# Pairing a minibinder with a TonB C-terminal domain

An exposed β-strand poses a chemical problem: its backbone offers hydrogen bonds, while its side chains may demand both nonpolar and charged partners. Here such a strand belonged to a TonB C-terminal domain-containing protein from an Oxalobacteraceae bacterium, and the partner was a 64-residue minibinder.

Target sequence: MFGSVDQDIGVTMYIDSWRQKVERNGNMNYRPSAPDGAREDPVVTVSIRSDGSVEEIAIVRSSGLPEIDNAVRRIVGLYARYGAFPPDLARRYDVIEIRRIWRFDDKLRIREEMR

Starting binder: EEIEADFETLEEVRRRLPPNAIMLRSKEPGVVIIIPDEYEDEDGPRRRREIRIHAPYRPERRRR

Folding the sequences together gives this model.
């Protein structure tokens, strides 16, 4: 079902671009060893303003390991900005809150799906 | 599908959002929340459904 395809496409493309930057950053600059005790993938909300700056980083569900939760904050914080919204999005929205599951296996993967 | 809410309802919704939700704060009054549907079909979890929730946007209230 594609009710608002043009609007959804713009949002989806921004989120995918953000995801690719985060995954690249995490894999180049920080990759924790396969954590033996991690039983939960953290759920993280990153709030991004229309100019691409980060408004907030909220770990909604902790991994149970401070090392992983701290890595999330470092990876997001390595960029000063993630890219401004395209003009059509910037006219309509001031902030996008992206809530995703962060999986740290052999590399960082940002996932939409739960189980 | 679109739903109208006030700020108290929005905070309750935000507290219950699934771990794959997207929230967009509108320049016009309101907030748009996109919640992918995690319903699984025969071939796995490929179904996506948008639930849009519109709430009046108010900047943080200042007490006087």
């Amino acid at each position: 079902m594609f009710g608002s395809v043009d609007q959804d496409i713009g949002v989806t493309m921004y989120i995918d671009s953000w995801r690719q930057k985060v995954e690249r950053n995490g894999n180049m600059n920080y990759r924790p060893s396969a954590p033996d005790g991690a039983r939960e993938d953290p759920v993280v909300t990153v709030s991004i303003r229309s100019d691409g700056s980060v408004e907030e980083i909220a770990i909604v569900r902790s991994s149970g390991l401070p090392e992983i939760d701290n890595a999330v904050r470092r990876i997001v914080g390595l960029y000063a900005r993630y890219g401004a919204f395209p003009p059509d999005l910037a006219r309509r929205y001031d902030v996008i809150e992206i809530r995703r599951i962060w999986r740290f296996d052999d590399k960082l993967r940002i996932r939409e799906e739960m189980r | 599908e679109e739903i109208e809410a006030d700020f108290e309802t929005l905070e309750e919704v935000r507290r219950r959002l699934p771990p794959n939700a997207i929230m967009l704060r509108s320049k016009e009054p309101g907030v748009v929340i996109i919640i992918p549907d995690e319903y699984e079909d025969e071939d796995g979890p490929r179904r996506r459904r948008e639930i849009r929730i519109h709430a009046p946007y108010r900047p943080e209230r200042r007490r006087r």

All structures were modeled, and every verdict on binding was a prediction drawn from them, not a measurement. Each mutant carried substitutions in the binder and was compared with the template, the best design up to that point.

## The paired strand and its surroundings

Bottom line on P18K/E38Q/R46K: predicted binding was unaffected, and the template stayed. Loop position 18 grazed target R99 as either proline or lysine. Strand position 38 lost marginal contacts with target E112 and M114, and loop position 46 had no steady partner either way.

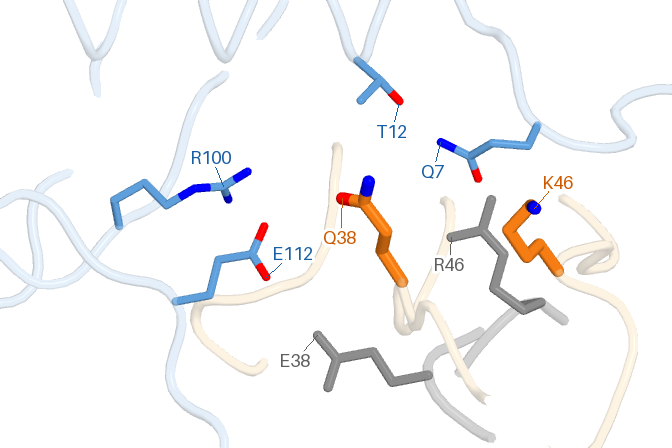
E38Q and R46K near target R100 and E112, with the old binder overlaid on the new pose, old side chains gray, new ones orange and target residues blue. Throughout, dashed lines are the polar contacts of just the one model drawn; the discussion ignores those that don't recur across predictions.

Predicted affinity following L24V/S26V turned out lower. In the binder's second strand, L24 had rested against target V11, Y93 and I96, while S26 skimmed R92–D94. The mutant could not be placed reliably. Valine may have been too short to replace leucine, although S26V could also have contributed.

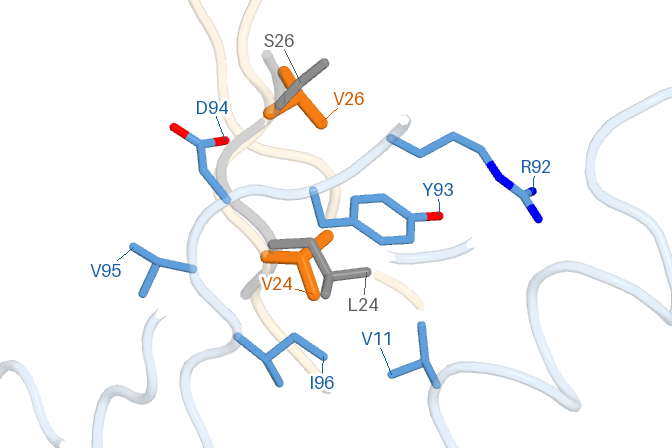
L24V and S26V with target V11 and R92–I96.

In the P45I variant, the modeled association was stronger, making it the new template. Neither residue at this loop position held a target contact. Elsewhere, binder P19 gained target I101 and S26 gained Y93, while K27 lost side-chain contact with R92 and Y93. The effect was presumably indirect.

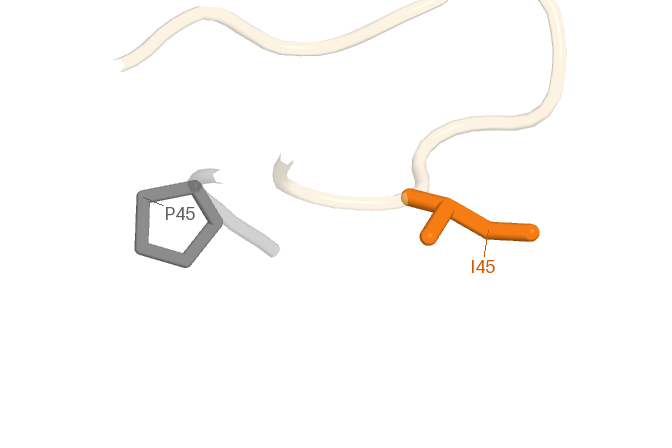
P45I, with the old binder overlaid on the new pose and no target residue within drawing range.

With L24F/V32F/R52Q introduced, computed affinity held steady, as did the template. F24 met the same target residues as leucine, V11, Y93 and I96, suggesting room for a larger hydrophobe. In other strands, position 32 lost a glancing contact with target Y93, and position 52 lost its salt bridge to target D8.

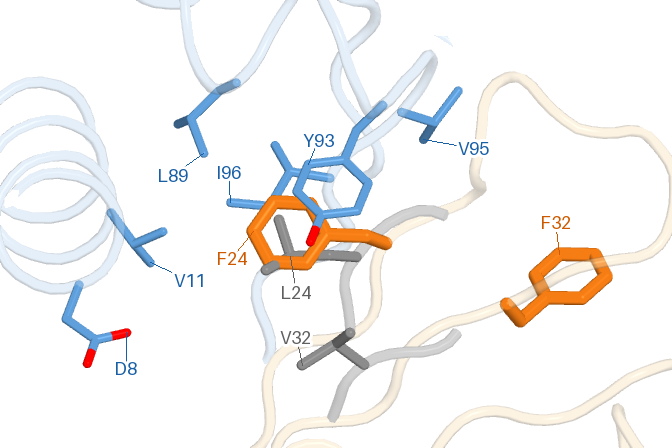
L24F and V32F with target D8, V11, L89, Y93, V95 and I96.

I'd call M23T/R25Q a loser for predicted binding. Both strand residues had paired with the target backbone, M23 at E97 and R25 at D94 and V95. R25 had also formed salt bridges with target E55 and E97, which neutral glutamine cannot make. That was a plausible cost, but the mutant's pose was too uncertain to confirm it.

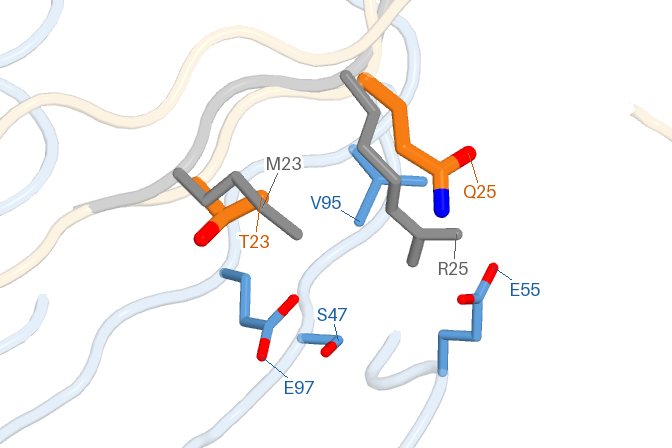
M23T and R25Q with target S47, E55, V95 and E97.

L17A/A21R appeared in the model to impair binding severely. Both loop residues had hydrogen-bonded to target R99 through backbone atoms, and L17 had also leaned against it. No trustworthy pose emerged. Trimming the leucine and placing a positive charge near target R99 and R100 could each have hurt.

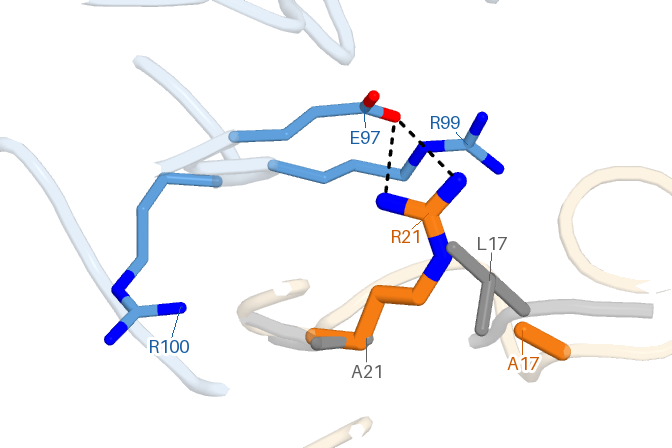
L17A and A21R with target E97, R99 and R100.

Bottom line on I22V/P36Y: predicted binding improved, and this became the template. At strand position 22, isoleucine had touched target I15, I96, I98 and R100, whereas valine kept only I15. Position 36, in the third strand, lost a faint contact with target E112. Binder A21 gained a backbone hydrogen bond to target R100 and K27 recovered its packing, but salt bridges from binder R25 to E97 and R48 to E112 disappeared. The smaller valine may have let the neighboring loop settle, though neither substitution was tested alone.

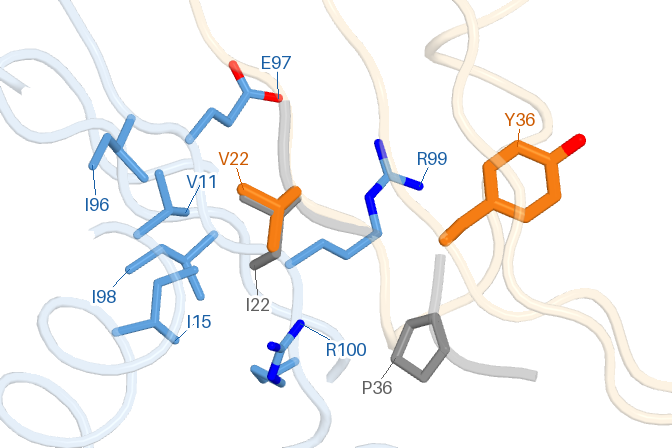
I22V and P36Y with target V11, I15 and I96–R100.

## The outer loop and fourth strand

Computed affinity following D41G/I45P/R46P turned out higher, and the template advanced, with proline restored at 45. None of the three new loop residues steadily touched the target, and R46 had only brushed target E113. Binder V22 now reached target I96. Glycine permits unusual backbone angles and proline restricts them, so a reshaped loop was one possible explanation.

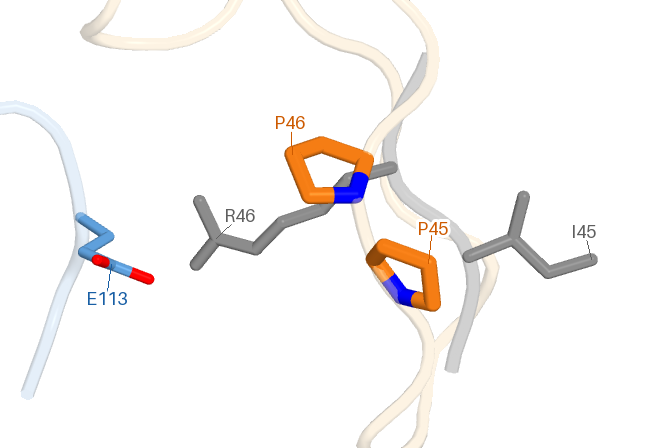
I45P and R46P with target E113.

In the H54N variant, the predicted association was about as strong as in the template, which was retained. This fourth-strand position had no lasting target contact before or after. A new contact between binder Y39 and target E113 brought no evident benefit.

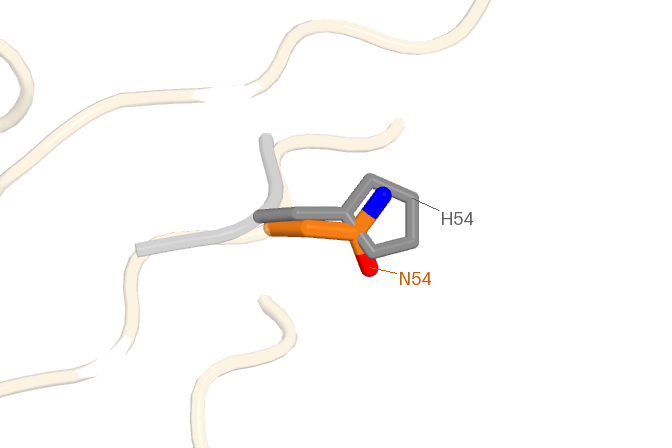
H54N, with no target residue near enough to draw.

With A5V/E40A/E50V introduced, modeled affinity held steady and the template stood. Loop positions 5 and 40 made no steady target contact. Valine at strand position 50 removed a negative charge near target D6, but relieving that apparent repulsion gave no net gain in this combination.

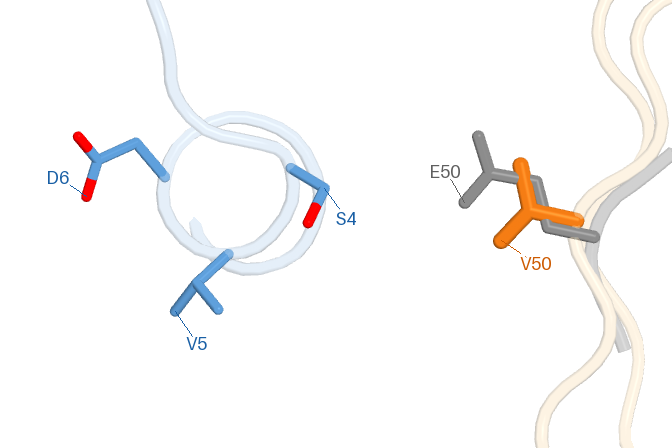
E50V with target S4, V5 and D6.

I'd call E50D a loser for computed binding. The shorter acid no longer sat close to target D6, yet binder A21 lost its hydrogen bond to target R100, V22 lost I96, and N20 traded E112 for M114. Aspartate favors strands less than glutamate, valine or isoleucine does, so it may have disturbed the binder's sheet.

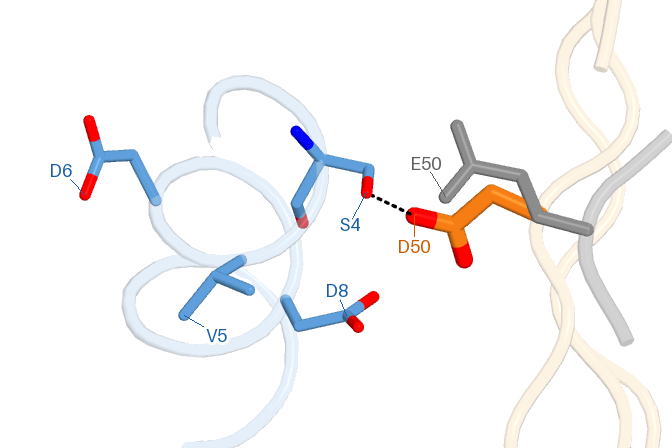
E50D with target S4, V5, D6 and D8.

## The approach loop and charged contacts

L17E/A21K/E50L appeared in the model to impair binding greatly. E17 lost both of leucine's interactions with target R99. K21 kept the backbone pairing with R99 but set a like charge beside it, and lost the hydrogen bond to target R100. L50 had no steady partner. The two loop substitutions seemed the likelier causes.

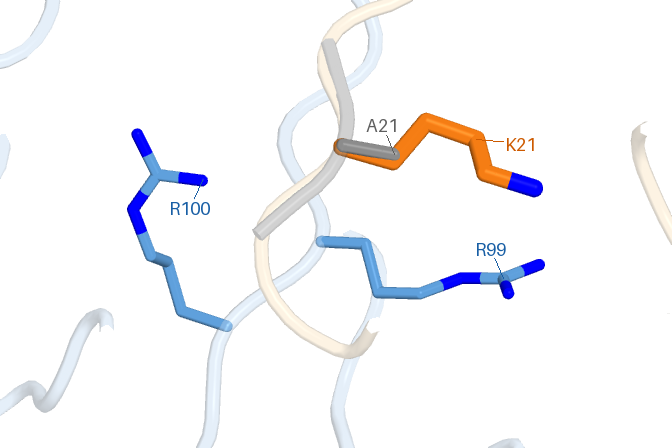
A21K with target R99 and R100.

Bottom line on N20D/R25Y: poorer predicted binding. D20 retained the loop's backbone hydrogen bond to target R100 but brought an acid next to target E112. Y25 preserved the strand pairing and hydrogen-bonded to target E97, while giving up the salt bridge to E55. Both substitutions plausibly worsened the charge match.

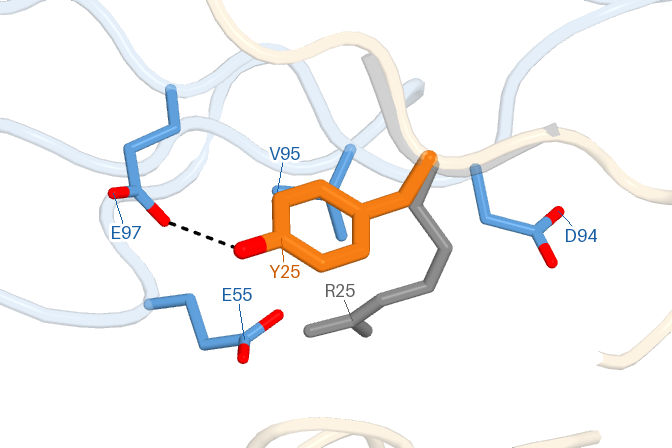
R25Y with target E55, D94, V95 and E97.

Expected affinity following L17Y/Y39R turned out much lower. Y17 kept the backbone hydrogen bond to target R99 but lacked leucine's packing against it. Loop residue R39 lost tyrosine's hydrogen bond to target E113 and formed no salt bridge in exchange. Either loss could have mattered, as could binder V22 slipping off target I96.

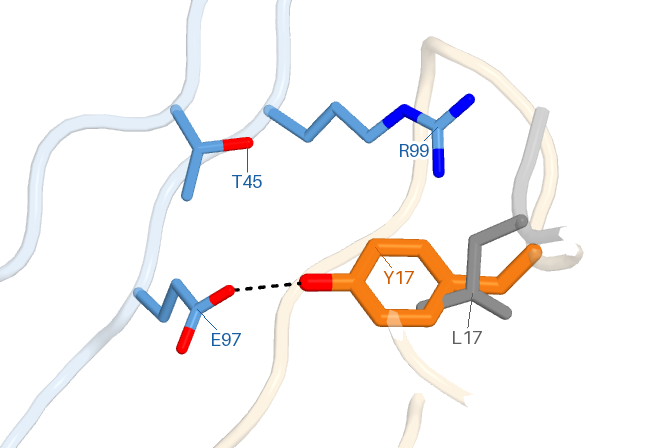
L17Y with target T45, E97 and R99.

In the R14E/L17W/R25F variant, the modeled association was weaker than in the template. In the binder's helix, E14 turned a salt bridge with target E97 into a like-charge encounter. W17 did not pack against target R99, and F25 lay against V95 and E97 but could not form a salt bridge with E55. The backbone hydrogen bonds at all three positions survived, suggesting that they alone could not make up for the side chains.

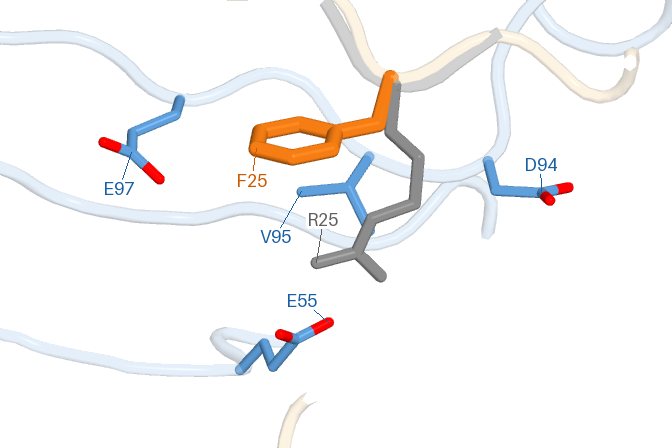
R25F with target E55, D94, V95 and E97.

## The binder's sheet and helix

With V22G/M23Q/E50P introduced, predicted affinity fell sharply, and no dependable pose was found. Glycine removed the side chain that had met target I15 and I96, and glutamine replaced the methionine lying against target E97. Proline, lacking a backbone NH, entered the fourth strand near target D6. Both the interface and the fold may have suffered.

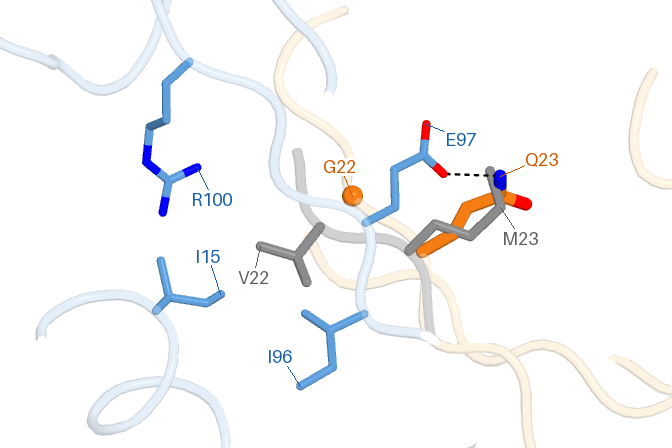
V22G and M23Q with target I15, I96, E97 and R100.

I'd call F7Y/E50I neutral for modeled binding, so the template remained. Helix position 7 had no steady target partner in either form. I50 removed the like charge near target D6 and only grazed D8, again suggesting that this repulsion cost little.

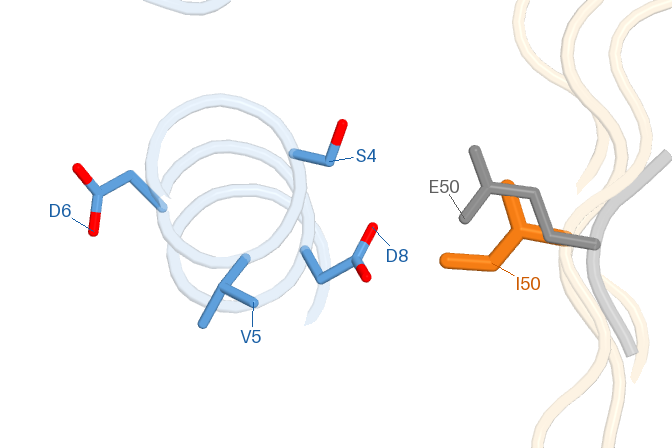
E50I with target S4, V5, D6 and D8.

V13I/I53V/A55V appeared in the model to enhance binding, and it was adopted. These positions, in the helix, the fourth strand and the following loop, had no steady target contacts before or after. Better internal packing was conceivable, but the interface contacts offered no explanation.

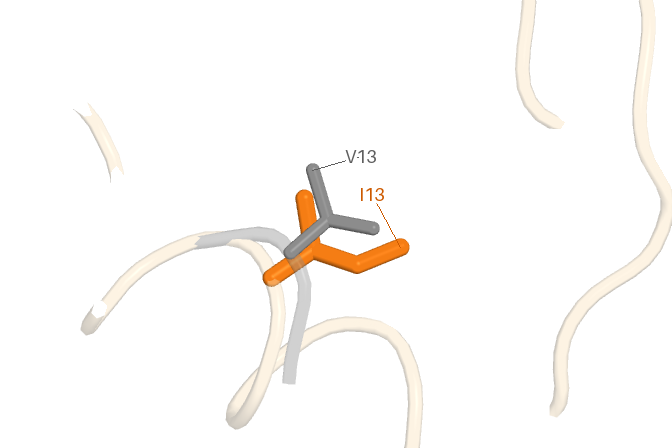
V13I, with no target residue close enough to appear.

## What the site asks of a binder

That last mutant was the best overall, with a confidently modeled interface and far better predicted binding than the starting design. It carried V13I, I22V, P36Y, D41G, R46P, I53V and A55V.

Final binder: EEIEADFETLEEIRRRLPPNAVMLRSKEPGVVIIIYDEYEGEDGPPRRREIRVHVPYRPERRRR

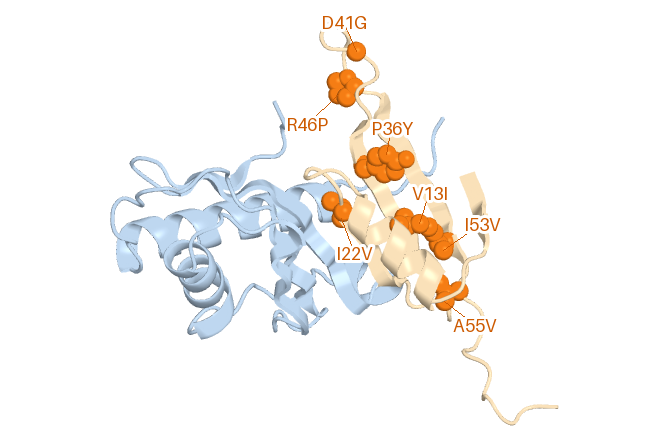
The final complex, with the target pale blue, the binder pale orange and side chains that differ from the start shown as orange spheres.

The predictions favored backbone pairing of binder A21, M23, R25 and K27 with target R99, E97, D94/V95 and R92, respectively. Nonpolar side chains flanked this pairing: valine at 22 against target I15 and I96, leucine or phenylalanine at 24 against V11, Y93 and I96, and proline at 19 against V43, I101 and M114. Positive charges at binder 14, 25 and 27 matched target E97, E55 and D94. The approach loop fared best with leucine at 17, neutral asparagine at 20 and small alanine at 21. Most gains came from substitutions outside the interface, presumably acting through the binder's shape.

The predictions argued against aspartate at binder 50. They also disfavored combinations that replaced L17, M23 or R25, put a base at 21 or an acid at 14 or 20, shortened L24, or removed the side chain at 22, although the individual cost of each remained unresolved.